# A minibinder against a DUF177 domain-containing protein

The target was a DUF177 domain-containing protein from a Chlamydiia bacterium, and the sequence used may represent a single domain.

Target sequence: MLDIIYTDRLKSGKTQEIDQELPPSFMEVEEAELKFESPIAVKGRAYLSGDHLVVDLEVHTKVKIPCAICNKMTAVPISSGKTTYTVPPEEIKSAAYKPDSLVREALLLEVPMLAECQGKCPEREILKPLLEKEEHDTCFPFSELKLEEES

Starting binder, a 69-residue helical miniprotein: SLEREIRRKVEEKLEEYGFKNADEVLRNINEFARDVARELGFSPEVASILSPRFKREIRQEAIRILRSQ

A model of the two together, with the target as the first chain:
């Protein structure tokens, strides 16, 4: 869990530094096709701007998703870059803010839609003729199906 | 476009479910994505076996909408 940000301690221009390494279980993901198995590095700072809490975060980890070609689970490094979050006062209860959801949000947005093992899957050229053949064969049967979309 | 229709359906479902943050979407992604698929006109059979890529797309769109609010 990330340290709680106490906004009453940020008055008078003070900041709270964020520098934590979290276990992958922090993501609370239990899907076969989306896995976090690497430590999560979180760096940033929190401060006030008027009555709003500002949280600057930079987050790094690796995510595992299936290879687009061979379906083998593939580790991909992801980084949010430096991102600024503005938290309105109504989301802050008792001068305490739990930033965990911001970190999960930042990482989930960086998960790529596609990945290939080894950067370029070695099975790509082997499978290409088979994929083209199957695509041809499935076109004819597919015309008999209704896919819920009717033009 | 399909992207625009997906965004609209995701936005509607976020309001219906009352999700406020990414954590709630993450915990409910299978049911949420299945509902979005049905609203897009997928058959019940297709909606029950959604691809991992579709789920990632729905999850990320939901998060983007929540951030923009």
């Amino acid at each position: 869990m990330l340290d709680i940000i106490y906004t009453d301690r940020l008055k008078s221009g003070k900041t709270q530094e964020i520098d934590q390494e979290l276990p992958p279980s922090f993501m609370e993901v239990e899907e076969a096709e989306l896995k976090f198995e690497s430590p999560i590095a979180v760096k940033g700072r929190a401060y006030l701007s008027g009555d709003h809490l500002v949280v600057d975060l930079e987050v790094h980890t690796k995510v595992k998703i299936p290879c687009a070609i061979c379906n083998k689970m593939t580790a991909v490094p992801i980084s949010s870059g430096k991102t600024t979050y503005t938290v309105p006062p109504e989301e802050i209860k008792s001068a305490a803010y739990k930033p965990d959801s911001l970190v999960r949000e930042a990482l989930l947005l960086e998960v790529p839609m596609l990945a290939e093992c080894q950067g370029k899957c070695p099975e790509r050229e082997i499978l290409k003729p088979l994929l083209e053949k199957e695509e041809h064969d499935t076109c004819f049967p597919f015309s008999e199906l209704k896919l819920e979309e009717e033009s | 476009s399909l992207e625009r229709e997906i965004r609209r359906k995701v936005e509607e479902k976020l309001e219906e479910y009352g999700f406020k943050n990414a954590d709630e979407v993450l915990r409910n992604i299978n049911e949420f994505a299945r509902d979005v698929a049905r609203e897009l006109g997928f058959s019940p059979e297709v909606a029950s076996i959604l691809s991992p890529r579709f789920k990632r797309e729905i999850r990320q769109e939901a998060i983007r909408i929540l951030r923009s609010q």

The site centred on a target helix bearing Ser101, Arg104, Glu105, Leu108 and Leu109, followed by a loop through Val111, Met113 and Leu114. Target Glu31, Glu33, Ile65 and Tyr85 bordered it. The binder met this surface with its helices 2 and 4.

All structures and outcomes here were computed from predicted models of the interface, and none was measured. Each trial altered the current lead, initially the starting design. Residues belong to the binder unless identified as the target's.

## Helix 4 and the target's central loop

Trial 1 was I6V/I29L/E57A. Ile6 in helix 1 had no steady contact, Ile29 in helix 2 grazed target Glu31, and Glu57 in helix 4 grazed target Met113. If these replacements were introduced, binding was predicted to weaken greatly. The variant could not be placed reliably on the target, a result such marginal contacts did not explain.

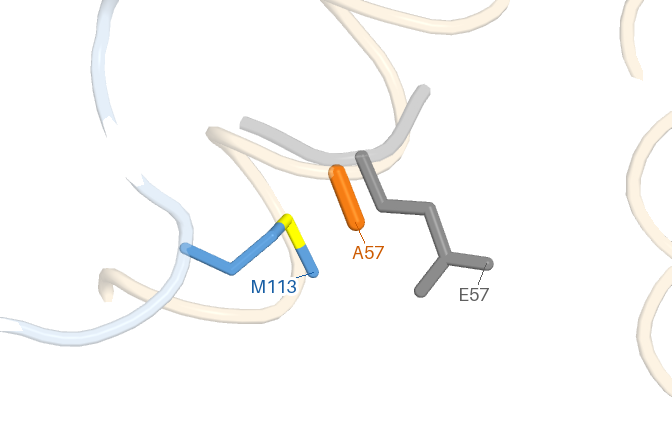
E57A near target Met113, with the old side chain gray, the new one orange and the target blue. Each close-up shows one of several predicted models, with close polar atoms joined by dashes; only those that persist from model to model count as bonds in the text.

Trial 2 was G41H/R53M/Q60L. Gly41 lay in a loop without steady contact, and Arg53 rested on target Leu114. Gln60 hydrogen-bonded to the backbone of target Leu108 and Val111 while lying against target Leu108, Leu109 and Met113. With these replacements, the binder was predicted to rank far below the current lead. No dependable pose emerged. Leucine cannot form side-chain hydrogen bonds, making Q60L a plausible contributor.

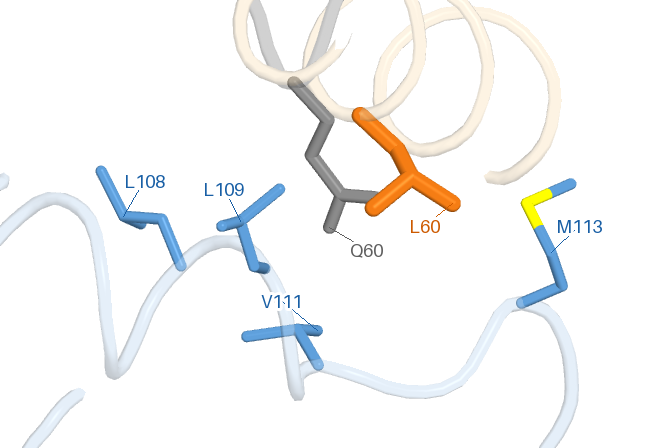
Q60L with target Leu108, Leu109, Val111 and Met113.

Trial 3 was N21T/F42V/K55E. The loop residue Asn21 brushed target Ser101, Phe42 had no steady partner, and Lys55 in helix 4 brushed target Glu31. Judged against the current lead, the set conferred greatly diminished predicted binding, and its position was uncertain. Placing an acid near target Glu31 may have caused repulsion, or shrinking Phe42 may have loosened the binder's fold.

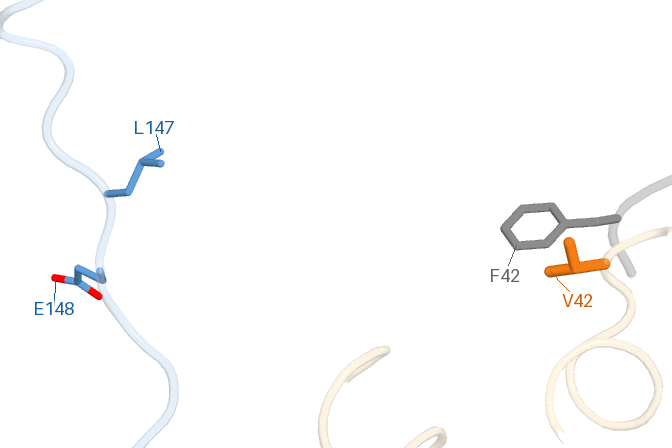
F42V with target Leu147 and Glu148.

Trial 4 was A22P/I29L/E57F. Ala22, in helix 2, sat against target Glu105, while Ile29 and Glu57 made only their glancing contacts. The replacements sharply weakened predicted binding, leaving no trustworthy complex. Proline lacks a backbone NH and restricts the chain, which may have disturbed the approach of helix 2.

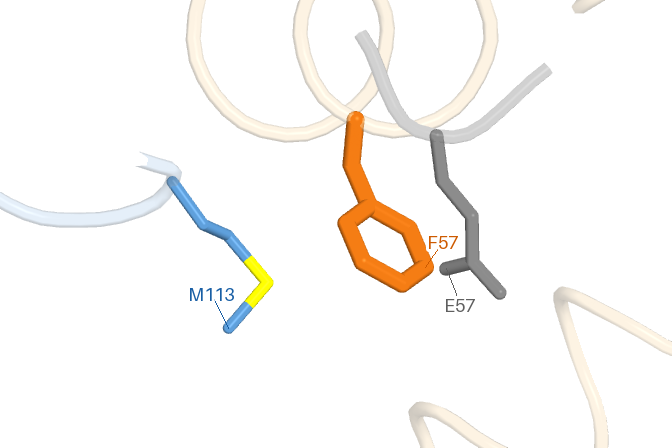
E57F beside target Met113.

Trial 5 was I29S/V46Y/Q60F. Ile29 skimmed target Glu31, Val46 in helix 3 had no steady contact, and Gln60 held the target backbone. If these changes were made, binding was expected to fall steeply. Again the binder's placement was unreliable. Phenylalanine, like leucine, could not supply the hydrogen bonds of Gln60.

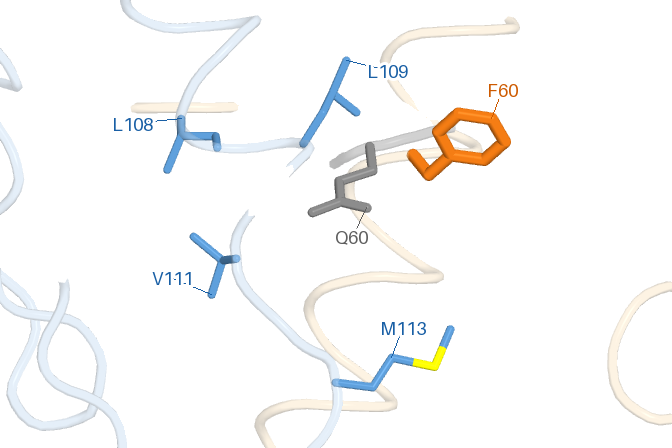
Q60F among target Leu108, Leu109, Val111 and Met113.

Trial 6 was A22H/R56W/Q60E. Besides Ala22 and Gln60, it altered Arg56, which lay against target Ile65 and Met113 and hydrogen-bonded to the latter's backbone. With this set, the binder was predicted to rank far below the current lead, without a convincing pose. Glutamate matches glutamine in size but cannot donate hydrogen bonds to backbone carbonyls. The bulky rings at 22 and 56 could also have contributed.

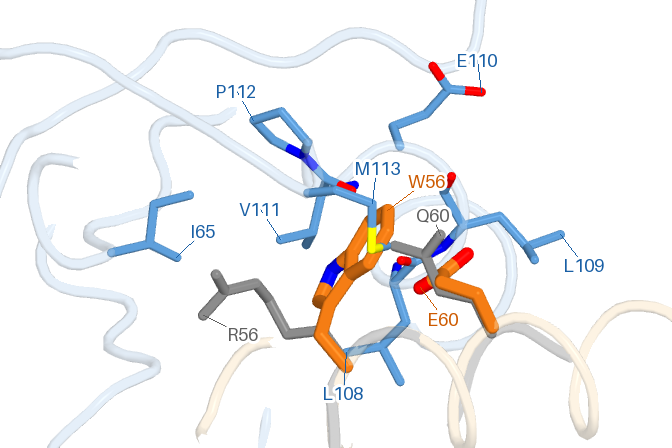
R56W and Q60E, laid onto the earlier pose, with target Ile65 and Leu108 through Met113.

## The end of helix 4 and the target helix

Trial 7 was E57F/I63L/R67K. Glu57 grazed target Met113, Ile63 nestled against target Glu105, Leu108 and Leu109, and Arg67 lay on target Tyr85 and formed a salt bridge with target Glu105. Judged against the current lead, the set conferred diminished predicted binding. Phe57 reached target Met113 and Phe142, and Leu63 kept the leucine contacts, but Lys67 only brushed its neighbours. Losing the salt bridge, along with some packing by Leu26, Arg56 and Arg59, may have outweighed the gains.

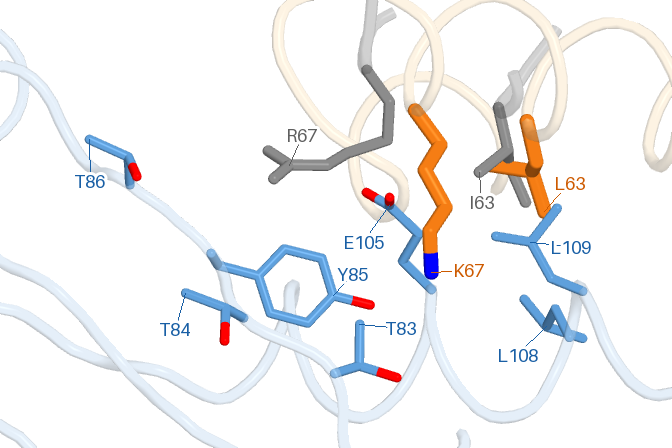
R67K and I63L with target Tyr85, Glu105, Leu108 and Leu109.

Trial 8 was L2Y/R59M/I63L. Leu2 in helix 1 had no steady contact, Arg59 paired with target Glu31 and leaned on target Leu108, and Ile63 sat on the target helix. The replacements improved predicted binding, and the variant became the current lead.

Tyr2 found no steady partner. Met59 gave up the salt bridge but stayed on target Leu108, and Leu63 kept the contacts of isoleucine. The backbones of Ala22 and Asp23 gained hydrogen bonds to target Ser101, although Arg56 lost packing. Methionine plausibly suited the hydrophobic patch better than arginine. Both I63L and the new backbone bonds had also appeared in trial 7, so neither guaranteed improvement.

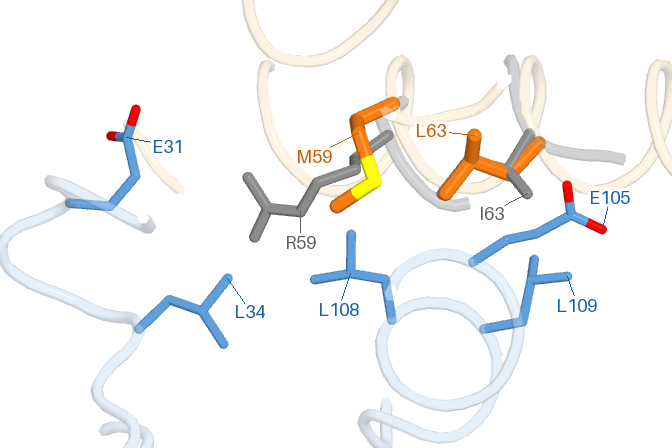
I63L and R59M with target Glu31, Leu34, Glu105, Leu108 and Leu109.

## The margins of the interface

Trial 9 was E3L/L40Y/E57D. None of the original residues, in helices 1, 2 and 4 respectively, had a steady target contact in the current lead. If these replacements were introduced, binding was predicted to weaken greatly. The binder shifted and Leu3 grazed target Met113, while Tyr40 and Asp57 remained unengaged. The contacts offered no clear explanation.

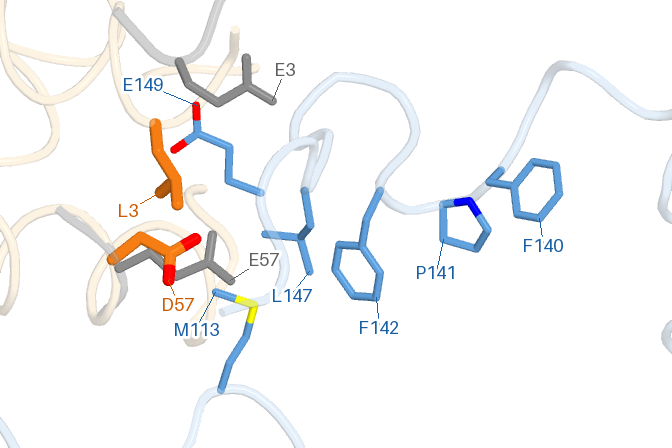
E57D and E3L with target Met113, Phe140, Pro141 and Phe142.

Trial 10 was I29L/N30D/E31D, all in helix 2. Ile29 skimmed target Glu31, and the binder's Asn30 and Glu31 had no steady partners. With these replacements, the binder was predicted to rank above the current lead, and all three were carried forward. Leu29 still only skimmed the target, while Glu57 settled against target Met113. Asp30 came close to the like charge of target Glu31, which is normally unfavorable, so the local contacts did not account for the gain.

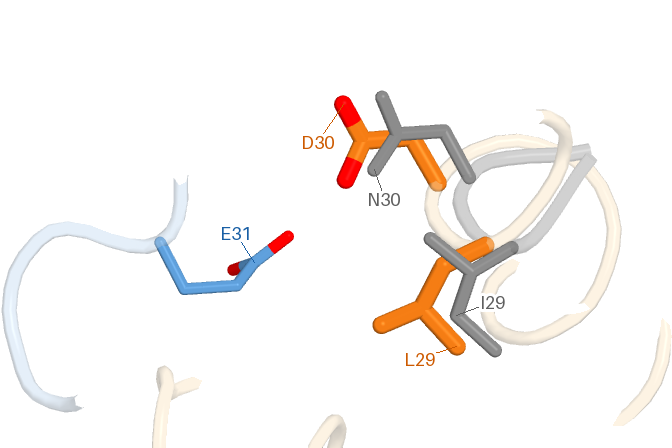
N30D and I29L near target Glu31.

Trial 11 was I6V/L26M/E57A. Ile6 had no steady contact, Leu26 in helix 2 rested on target Leu108, and Glu57 on target Met113. Judged against the current lead, the set conferred improved predicted binding and was carried forward.

Val6 stayed unengaged, Met26 kept the contact with target Leu108, and Ala57 only grazed target Met113. The binder adopted a shifted pose, in which Tyr2 and Phe54 met target Phe142 and Arg53 paired with target Glu144. A flexible methionine and a smaller residue at 57 may have permitted this seating. The new lead contained every replacement from trial 1, showing how much a predicted effect depended on the surrounding sequence.

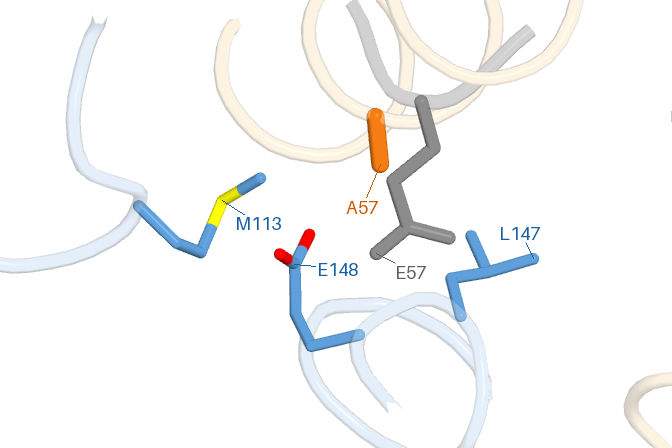
E57A with target Met113, Leu147 and Glu148.

Trial 12 was Y2L/A57F/Q60N. Tyr2 lay on target Phe142, Ala57 grazed target Met113, and Gln60 bonded to the backbone of target Leu108 and Val111. The replacements greatly weakened predicted binding, and no reliable pose was found. Asparagine keeps the amide but may have been too short to reach. Removing an aromatic contact and adding bulk at 57 were other possible causes.

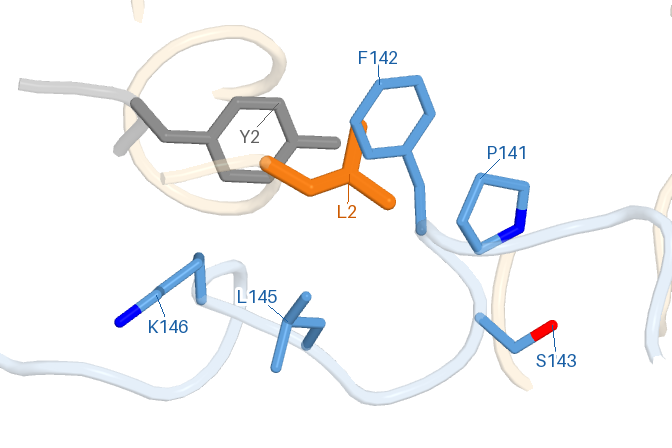
Y2L, laid onto the earlier pose, with target Pro141, Phe142, Ser143, Leu145 and Lys146.

## Helix 2 and its polar neighbours

Trial 13 was D23M/R53K/L63F. Asp23 hydrogen-bonded to target Ser101 and formed a salt bridge with target Arg104. Arg53 paired with target Glu144, and Leu63 lay against target Glu105, Leu108 and Leu109. If these changes were made, binding was expected to drop sharply. In a shifted pose, Met23 rested on target Arg104 and Leu108, Lys53 only brushed target Glu33 and Glu144, and Phe63 kept just the leucines. The lost salt bridges and hydrogen bonds to target Ser101 probably outweighed the new packing.

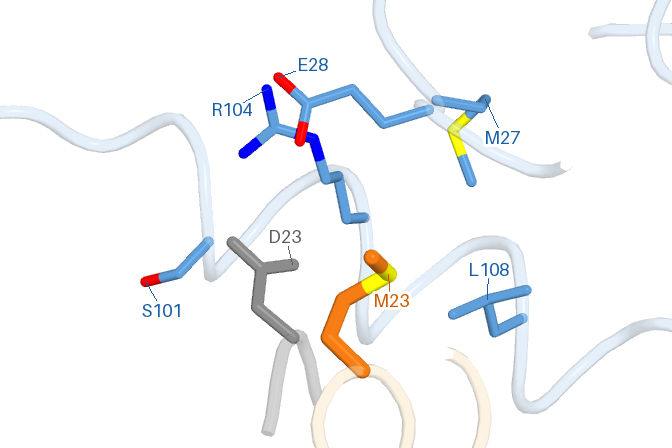
D23M with target Ser101, Arg104 and Leu108.

Trial 14 was E3L/R7H/L29F. Glu3 and Arg7 in helix 1 had no steady contacts, while Leu29 now rested on target Glu31. With these replacements, the binder was predicted to rank far below the current lead. It shifted, Leu3 and His7 stayed unengaged, and Phe29 only skimmed target Glu31. Arg67 left target Leu109 but bonded to target Tyr85 and regained its salt bridge with target Glu105. These changes did not explain so large a loss.

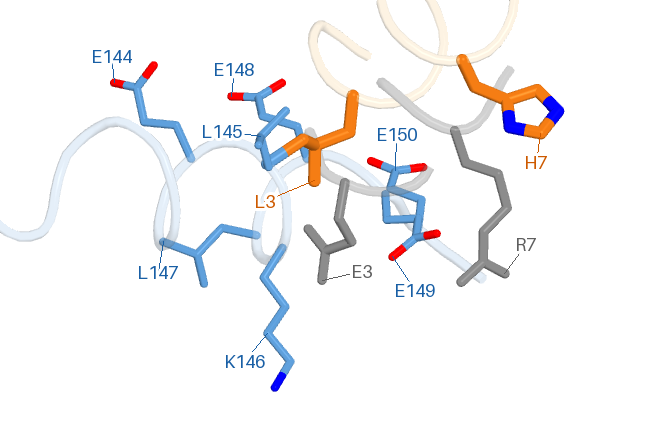
E3L and R7H with the target segment from Glu144 to Glu150.

## The start of helix 4 and the flanking loops

Trial 15 was A22F/F42L/R56Q. Ala22 sat on target Glu105 with its backbone bonded to target Ser101, and Phe42 had no steady contact. Arg56 hydrogen-bonded to the backbone of target Glu33 and Met113 and lay against target Leu34. Judged against the current lead, the set conferred greatly diminished predicted binding, with no dependable placement. Glutamine may have been too short to bridge those loops, and phenylalanine too large for position 22.

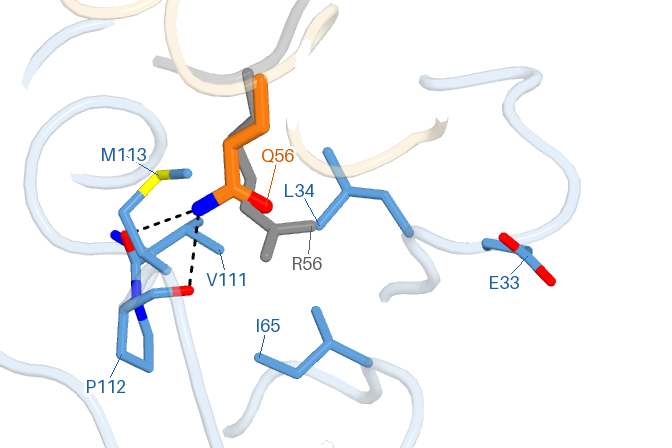
R56Q with target Glu33, Leu34, Val111 and Met113.

Trial 16 was A22T/P52K/R56T. Ala22 met the target helix, Pro52 rested on target Glu33, and Arg56 bridged the target loops. The replacements greatly weakened predicted binding. The pose shifted, with Thr22 grazing target Glu105 and Leu108, and Lys52 grazing target Glu33. Thr56 touched target Val111 and Met113 without hydrogen-bonding. Contacts with target Ser101 and Phe142 were also lost, and gains by Gln60 and Arg67 apparently did not compensate.

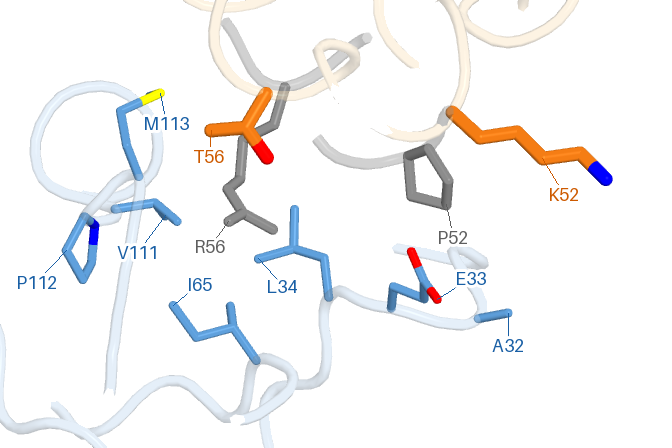
R56T and P52K with target Glu33, Leu34, Val111 and Met113.

Trial 17 was E3I/R53W/F54Q. Glu3 had no steady contact, Arg53 paired with target Glu144, and Phe54 lay on target Phe142. If these replacements were introduced, binding was predicted to stay about the same, and the current lead was retained.

In a shifted pose, Ile3 brushed target Phe140. Trp53 hydrogen-bonded to the backbone of target Met113 and spread across target Met113, Leu114, Phe140 and Pro141. Gln54 bonded to the backbone of target Pro141 and still touched target Phe142. These contacts may have offset the lost salt bridge.

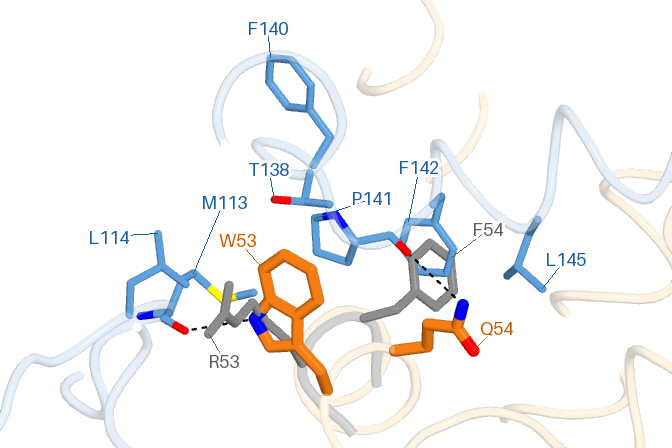
R53W and F54Q with target Met113, Leu114, Phe140, Pro141 and Phe142.

Trial 18 was R7G/L50A/R56V. Arg7 and the loop residue Leu50 had no steady contacts, whereas Arg56 held the backbone of target Glu33 and Met113. With these replacements, the binder was predicted to rank below the current lead. The pose shifted, Gly7 and Ala50 stayed unengaged, and Val56 merely rested on target Met113. Losing the arginine's hydrogen bonds was a likely cost, though glycine could also have destabilized helix 1.

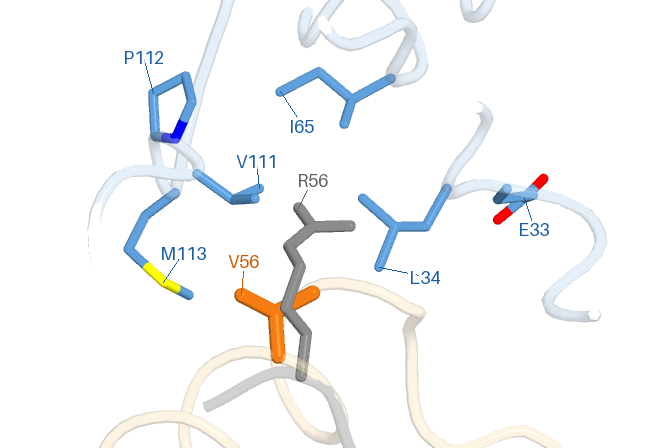
R56V with target Glu33, Leu34, Val111 and Met113.

## The interface as a whole

The best design came from trial 11 and carried L2Y/I6V/L26M/I29L/N30D/E31D/E57A/R59M/I63L. Its interface was modelled with confidence, and its predicted binding was far better than that of the starting design.

Final binder: SYEREVRRKVEEKLEEYGFKNADEVMRNLDDFARDVARELGFSPEVASILSPRFKRAIMQEALRILRSQ

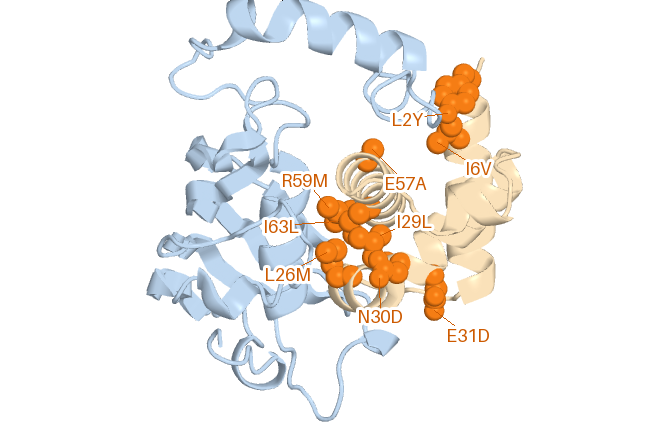
The final complex, with the target pale blue, the binder pale orange and side chains that differ from the start as orange spheres.

Because replacements always came in groups, the preferences at single positions remained inferences. The predictions favored flexible or aliphatic hydrophobic side chains over target Leu108 and Leu109, supplied by Met26, Met59 and Leu63. Around them they favored long hydrogen-bond donors reaching the target backbone: Gln60 for target Leu108 and Val111, and Arg56 for target Glu33 and Met113. Every variant that replaced either donor was predicted to bind worse.

In helix 2, the predictions favored a small Ala22 and an acidic Asp23 against target Ser101 and Arg104. At the rim, Lys55 and Arg53 complemented target Glu31 and Glu144, and the aromatic Tyr2 and Phe54 met target Phe142, although Trp53 with Gln54 appeared to offer a comparable arrangement.

The changes to avoid, by these predictions, were shortening or removing the donors at 56 and 60, enlarging Ala22, removing the acid at 23, and putting phenylalanine at 57. New hydrophobic contacts generally did not make up for lost polar anchors.